# Fitting an antibody to the loops of an SMI1-KNR4 protein

This site posed a mixed chemical problem: its loops placed acidic side chains and exposed backbone among prolines and other rings. A binder had to cover the nonpolar surfaces while giving the polar groups partners in place of water. The target was an SMI1-KNR4 cell-wall protein from Bacillales, possibly a single domain of it.

Target sequence: MKDIINLIYGGKPGVDEETLNTTENSLGASFPSQYKELVKLINNCEIGEWIFYPIKDPKNIRKTWDDIVRNNQPSVRFTHIPEDLIQFAENGTGNKLCFKINNNKMEEAIYFWDCETGLTEKIADNLKQFIQQEYELDNEVDLDDE

Starting antibody Fv: VH: QVQLQESGAEVMKPGASVKISCKATGYVTPRFFIEWMKQRPGGGLEYIGEILVNTGIAYYNEKFKGKATFTADTSSNTAYMQLSSLTSEDSAVYYCARLVNNYYYWGQGTTLTVSS VL: DIELTQSPATLSVTPGDSVSLSCRASQSVKKHLHWYQQKSHEPPRLLIKYASTLESGIPSRFSGSGSGTDFTLSINSVETEDFGMYFCGQSNKAPITFGGGTKLEIK

The two are predicted to dock like this:
Amino acid sequence: MKDIINLIYGGKPGVDEETLNTTENSLGASFPSQYKELVKLINNCEIGEWIFYPIKDPKNIRKTWDDIVRNNQPSVRFTHIPEDLIQFAENGTGNKLCFKINNNKMEEAIYFWDCETGLTEKIADNLKQFIQQEYELDNEVDLDDE
Amino acid sequence: QVQLQESGAEVMKPGASVKISCKATGYVTPRFFIEWMKQRPGGGLEYIGEILVNTGIAYYNEKFKGKATFTADTSSNTAYMQLSSLTSEDSAVYYCARLVNNYYYWGQGTTLTVSS
Amino acid sequence: DIELTQSPATLSVTPGDSVSLSCRASQSVKKHLHWYQQKSHEPPRLLIKYASTLESGIPSRFSGSGSGTDFTLSINSVETEDFGMYFCGQSNKAPITFGGGTKLEIK
Repeated sequence: MKDIINLIYGGKPGVDEETLNTTENSLGASFPSQYKELVKLINNCEIGEWIFYPIKDPKNIRKTWDDIVRNNQPSVRFTHIPEDLIQFAENGTGNKLCFKINNNKMEEAIYFWDCETGLTEKIADNLKQFIQQEYELDNEVDLDDE
Repeated sequence: QVQLQESGAEVMKPGASVKISCKATGYVTPRFFIEWMKQRPGGGLEYIGEILVNTGIAYYNEKFKGKATFTADTSSNTAYMQLSSLTSEDSAVYYCARLVNNYYYWGQGTTLTVSS
Repeated sequence: DIELTQSPATLSVTPGDSVSLSCRASQSVKKHLHWYQQKSHEPPRLLIKYASTLESGIPSRFSGSGSGTDFTLSINSVETEDFGMYFCGQSNKAPITFGGGTKLEIK
């Protein structure tokens, strides 16, 4: 994960293992290992168009109050997203990036939930692959080399 | 094999309270939501609200605040809806429902009749 | 709350006819409009989600269209099993609301 962290902009300070465990307990499933590596380095990061929900950080509640747990509760998640999906990022369109829960664990694969169709599609095998794909897309559309 | 089993039909007097149960079996995860719906005879569905069973956190349609109260028993995977201060307007079939992996699963419905 | 108005209230047809059912929202629900079928003494069944996405296992004679405020459920060549009640429901804005239904009946 550290080898690609330089491709990521924005964010808040990373969180510790205890903070992650609290969040996992609240969600009822353990996070994928690559996601845990990322949020220990950078919380609430931006990757391409995607803004990752923060892990609520006791050291910075004011900046992390709109966290991943809150965004997966009835009062906020209020859509027909399947219960076995945990949304972890959004891009302002209503579309979501999700982890899928299997046996109390979130799978490493990255799923896209389409708010226009209600369909879910696997778009990457893991978070590192997703980040690399987003970086390659950003470089392909950047034609300004002045 | 998602299954939702609701409690049996109820006949109640005006002013009473009733508690309807919805037990999830077959496919049960630590984290799941139960939605509650009301359907009057010959009418459409009304969304009452939903509860996240593992935390007890609930959302209520404003129309049903003060009428409906949701609770849950995590150890038995059972959600409850209490309807208070019953009137004839509460006579309906009440459904619980669950959305699992693109399929919407329903309980069998609980018929509530409120009559003097 | 967003009101959903379904028309007609009743639609009498012969098997083999093609029909369209209308649902109009009081304000935009984008594509967050879903169609349900309900047969007598049964819970509702989801047919179409997000205006036009056919739910798994639903026959291809069902289709949906629309966005914003005006939505249509179409049934090409109605079969005897299709008679019953049809509801639209929106999930764009809390609370979830439903239309009053269209009864599809044999002529």

Nothing was measured in the lab: all structures and outcomes were computed predictions. Binder residues carry H: for heavy chain or L: for light chain, numbered sequentially along each chain, while target residues have no prefix. Each mutant was made from, and compared with, the best design so far, called the template.

## The rim and the heavy-chain loops

The first mutant, H:I57M + L:K31N, changed a CDR-H2 isoleucine resting on Q73 and a CDR-L1 lysine lying against E116. The pair was predicted to be harmful. No reliable binding pose emerged, though losing a positive charge beside E116 may have mattered.

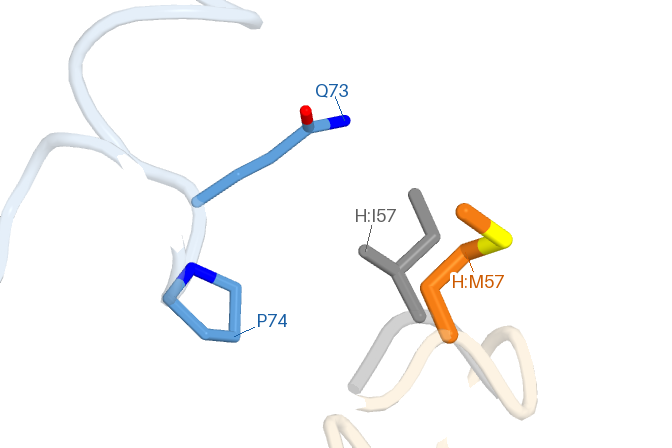
H:I57M near Q73 and P74, laid onto the template's pose, with the old side chain gray, the new one orange and target residues blue. The close-ups each come from a single predicted structure, whose polar contacts are dashed; the discussion ignores those that don't recur across predictions.

In H:N54R + H:L99Y, the CDR-H2 asparagine had only grazed S26, while the CDR-H3 leucine had packed against H80 and P82 and shared a backbone hydrogen bond with E83. This combination was predicted to be helpful and became the template. H:R54 reached G28 and hydrogen-bonded to the N25 backbone, while H:Y99 kept the leucine's contacts and added I81. Both larger side chains covered more of the target, so either could have contributed.

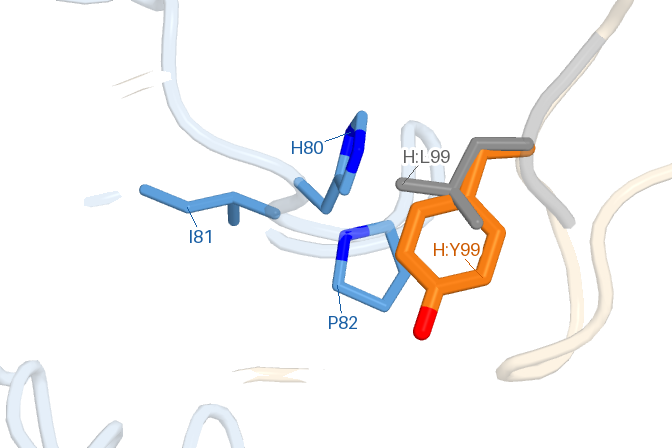
H:L99Y beside H80, I81 and P82.

Next came H:R31Y + H:Y104T. The CDR-H1 arginine had bonded to the N72 backbone and lain against L27, I86 and I101, and the CDR-H3 tyrosine had touched H80. The prediction was strongly harmful, with no credible pose. A rigid tyrosine may have been unable to follow arginine's path, and threonine offered H80 no ring.

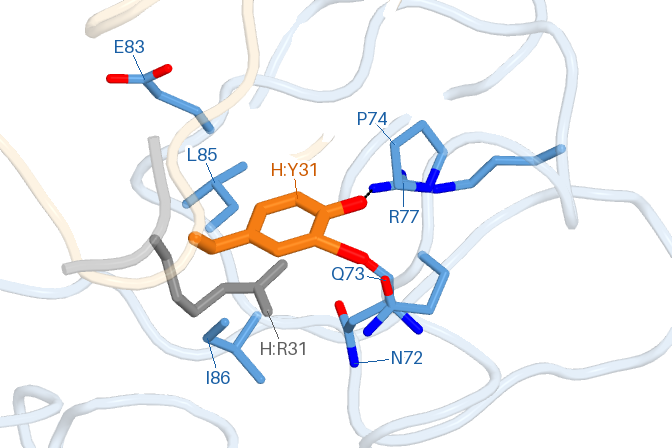
H:R31Y near N72, R77, E83 and I86.

H:F33L + H:N101G replaced a CDR-H1 phenylalanine contacting P74, R77 and E83, and a CDR-H3 asparagine that brushed D84. Predicted to be helpful, both substitutions were carried forward. H:L33 retained P74 and a backbone hydrogen bond to E83, and H:T29 gained contacts with E83 and D84, although H:E50 lost its salt bridge to R77. Less bulk may have let the loops settle around the acidic residues.

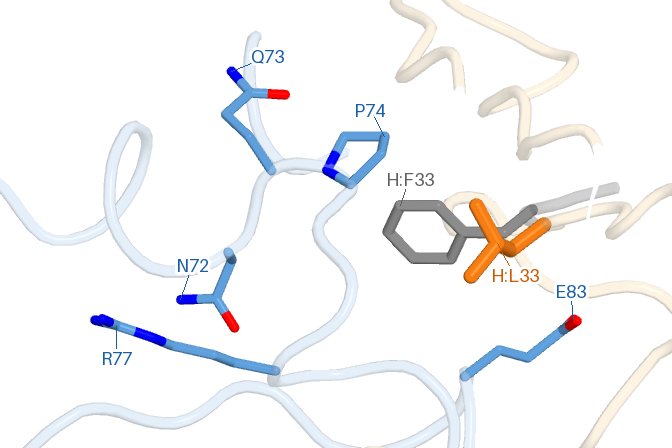
H:F33L near P74, R77 and E83.

## Around H80 and W113

H:Y99R + L:Y50S exchanged the tyrosine covering H80 to P82 and the CDR-L2 tyrosine spread across W113 and C115 to G118. It was predicted to be very harmful. H:R99 kept only P82, losing the E83 backbone bond, while L:S50 bonded to the T117 backbone and touched L119 but missed W113. The new polar contact apparently could not replace the broad aromatic surfaces.

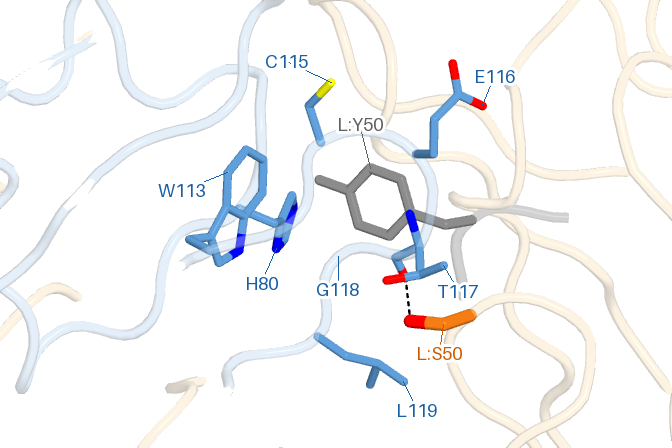
L:Y50S near H80, W113 and C115 to L119.

H:Y99T + L:H34T altered the same heavy-chain tyrosine and a CDR-L1 histidine, both touching H80. Severe harm was predicted, and the complex could not be modelled with confidence. Threonines were probably too short to enclose H80.

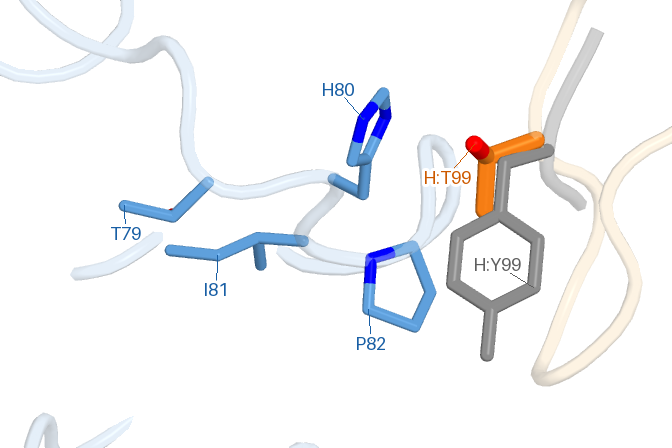
H:Y99T beside T79 to P82.

In H:R54S + L:Y50E, the arginine had no persistent contact in this template, whereas the tyrosine covered the W113 patch. The mutant was predicted to be highly harmful. H:S54 made no lasting contact either, and L:E50 touched only T117. The light-chain substitution was the likelier cause, since it removed a ring and brought negative charge near E116.

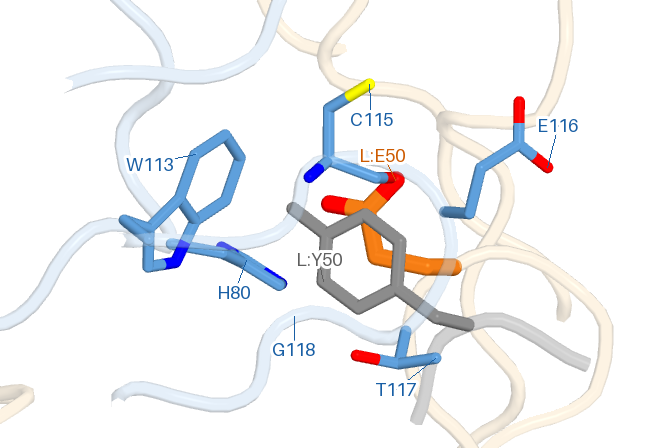
L:Y50E near H80, W113 and C115 to G118.

H:E35Q + L:Y50D paired another substitution of that tyrosine with one of a CDR-H1 glutamate that had no consistent target contact. This too came out as very harmful in the prediction. No dependable pose remained, and aspartate plausibly shared glutamate's drawbacks at L:50.

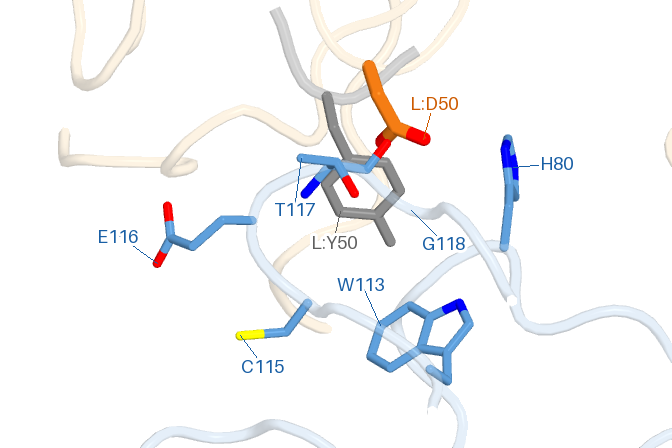
L:Y50D near H80, W113 and C115 to G118.

## The surroundings of E83

H:E35T + H:R98A changed that glutamate and the CDR-H3 arginine salt-bridged to E83. The predicted effect was strongly harmful, leaving no trustworthy pose. Alanine could not balance E83's charge, although H:E35 might also have supported the antibody's own loops.

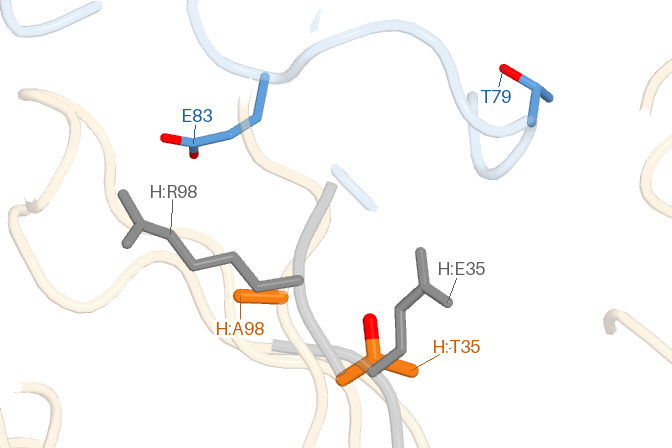
H:R98A + H:E35T with T79 and E83.

For H:T29S + L:S91T, the CDR-H1 threonine had hydrogen-bonded to E83 and packed on D84, while the CDR-L3 serine had skimmed H80. The pair was predicted to be harmless, but no better, so the template stayed. H:S29 kept a bond to E83 but lost D84, and L:T91 bonded to the F78 backbone and met T79 and H80. Gains and losses may have cancelled.

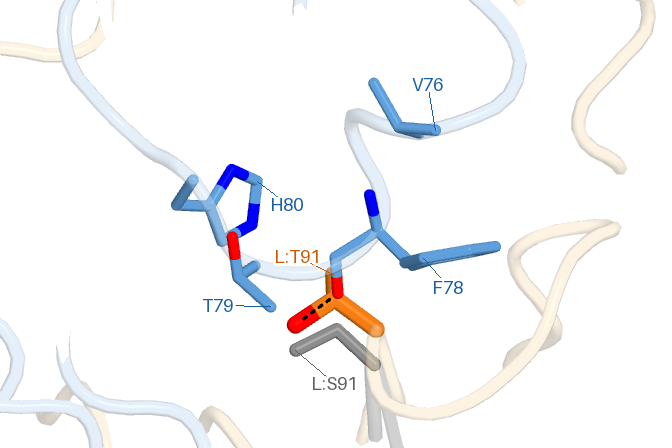
L:S91T near V76, F78, T79 and H80.

H:L52Y + H:G101D enlarged a CDR-H2 leucine sitting on P74 and the glycine lightly touching P82 and D84. It was predicted to be markedly harmful and gave no convincing pose. Tyrosine may have crowded P74, or aspartate may have been repelled by E83 and D84.

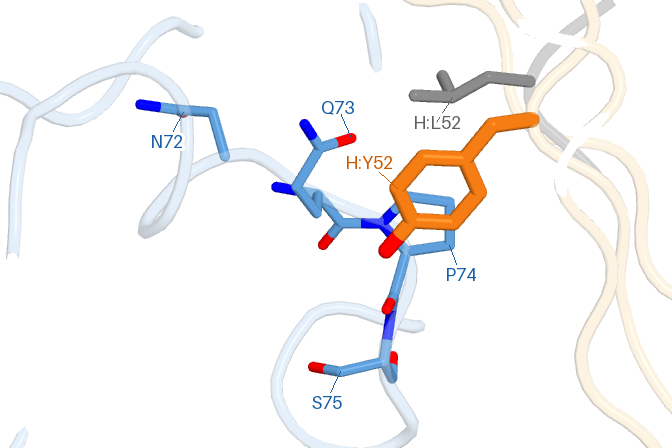
H:L52Y near N72 to S75, laid onto the template's pose.

H:P30M + H:E35T involved the CDR-H1 proline against G28 and, again, the glutamate without a stable contact. The prediction was very harmful, with the pose unresolved. Losing proline could have loosened the loop, but the contacts did not explain the result.

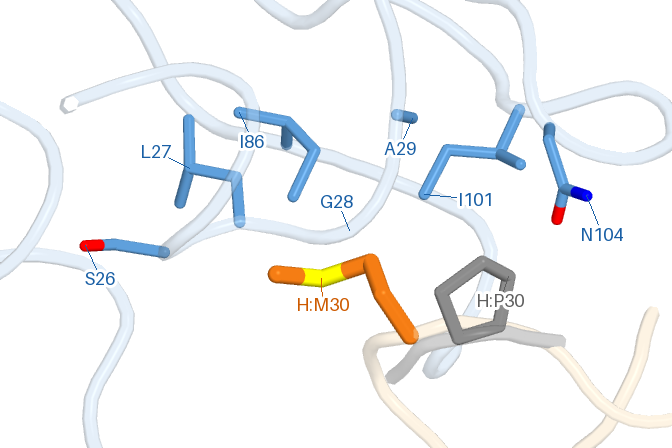
H:P30M near L27, G28, I101 and N104, laid onto the template's pose.

H:T29S + H:F32V revisited the threonine bound to E83 and D84, together with a CDR-H1 phenylalanine that scarcely reached E83. This mutant was predicted to be helpful and became the template. Both new residues only brushed E83, and contacts elsewhere with I101 and P74 disappeared, so the interface offered no clear explanation. Since H:T29S had brought no gain in its earlier pairing, valine was the likelier contributor.

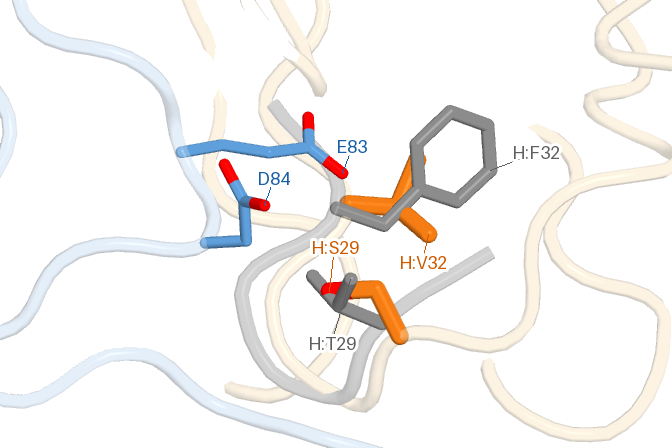
H:T29S + H:F32V beside E83 and D84.

H:S29T + H:N102S reversed that serine substitution, at a position now barely reaching E83, and shortened a CDR-H3 asparagine that grazed P82 and T120. The result was predicted to be helpful, and both were kept. H:T29 hydrogen-bonded to E83 again, while H:S102 just touched P82. H:Y27 and H:R31 gained bonds to the I101 and L27 backbones, respectively, suggesting a better-seated CDR-H1, though neither substitution was tested alone.

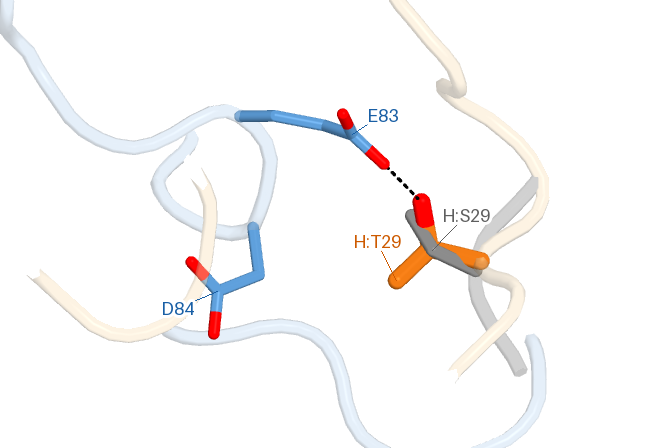
H:S29T beside E83 and D84.

## CDR-L2 and its heavy-chain partners

H:Y99N + L:Y50D replaced the tyrosine along H80 to P82 and the one now bonded to the T79 backbone and touching H80, W113, T117 and G118. The substitutions were predicted to be very harmful. H:N99 bonded to the H80 and E83 backbones but lost I81, and L:D50 retained only T117. Even a new L:K30 salt bridge to E116 seemingly could not offset the lost packing.

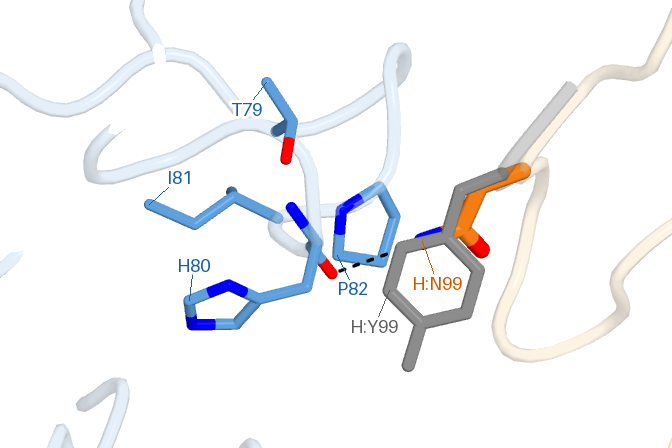
H:Y99N beside T79 to P82.

H:R98S + L:K49R changed E83's salt-bridge partner and a framework lysine at the fringe of T117 to L119. A large harmful effect was predicted. H:S98 made no lasting contact, while L:R49 bonded to the G118 backbone. H:R31 took up a salt bridge with E83, but CDR-H1 lost bonds to I101, E83 and L27, suggesting that it was a poor stand-in for H:R98.

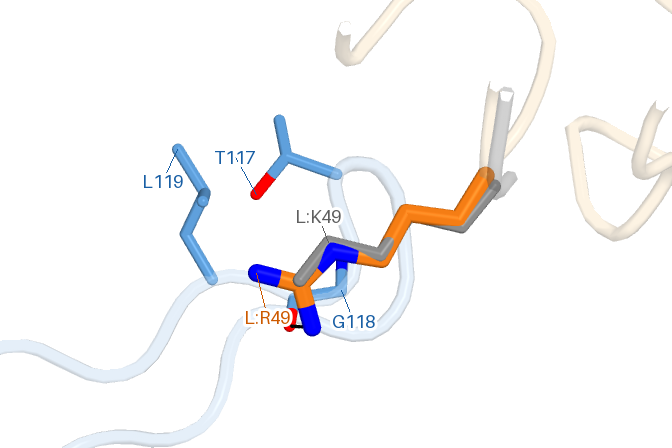
L:K49R beside T117, G118 and L119.

In H:R31Q + L:T53N, the arginine had bonded to the L27 and N72 backbones and packed against L27, I86 and I101, despite the like charge of nearby R77. The CDR-L2 threonine had bonded to the T117 backbone and touched L119. This pair was predicted to be harmful. H:Q31 lost the N72 bond and L27 packing, and L:N53 kept its bond but lost L119. Those losses probably outweighed any relief of repulsion.

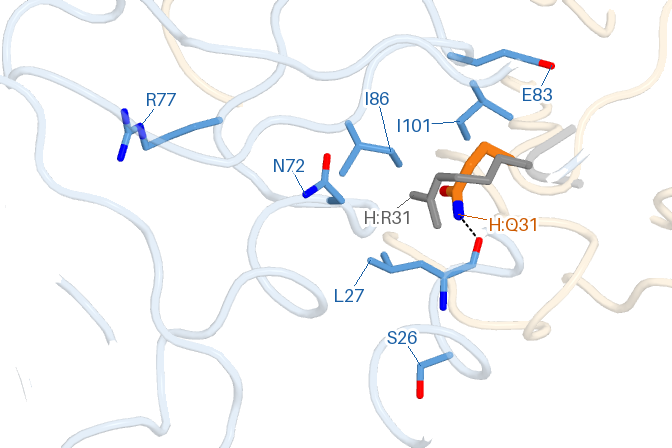
H:R31Q near L27, N72, R77, I86 and I101.

## What the target favored

The best design was the template established by H:S29T + H:N102S. It differed from the start by H:F32V + H:F33L + H:N54R + H:L99Y + H:N101G + H:N102S and was predicted to be far better, with a confidently modelled interface.

Final sequences: VH: QVQLQESGAEVMKPGASVKISCKATGYVTPRVLIEWMKQRPGGGLEYIGEILVRTGIAYYNEKFKGKATFTADTSSNTAYMQLSSLTSEDSAVYYCARYVGSYYYWGQGTTLTVSS VL: DIELTQSPATLSVTPGDSVSLSCRASQSVKKHLHWYQQKSHEPPRLLIKYASTLESGIPSRFSGSGSGTDFTLSINSVETEDFGMYFCGQSNKAPITFGGGTKLEIK

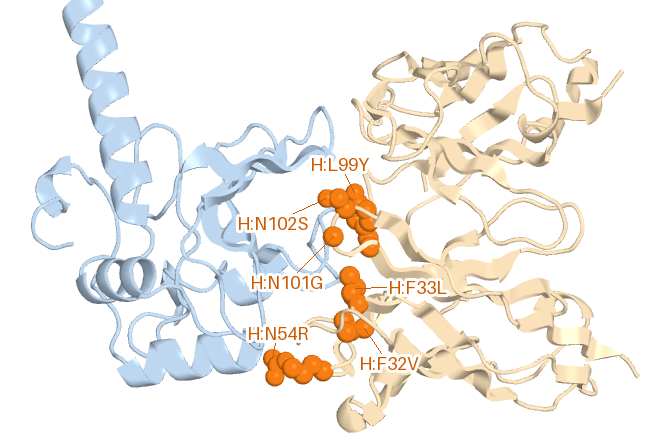
The final complex, with the target pale blue, the binder pale orange and side chains that differ from the start as orange spheres.

Because substitutions came in pairs, individual preferences remained inferences. The predictions favored tyrosines at H:99 and L:50 to cover H80 to P82 and the W113 patch, with L:H34 also against H80. They favored arginine at H:98 to pair with E83, and at H:31 to combine nonpolar packing with backbone hydrogen bonds. Around E83 and D84, compact residues suited H:32, H:101 and H:102, with a hydroxyl at H:29, while leucines at H:33 and H:52 covered P74.

The predictions argued against acids at L:50 or H:101, near the target's own negative charges, and against trading either key tyrosine for a polar side chain without a ring. Every mutant altering H:E35 also fared poorly, so that residue appeared safest left alone despite its lack of a steady target contact.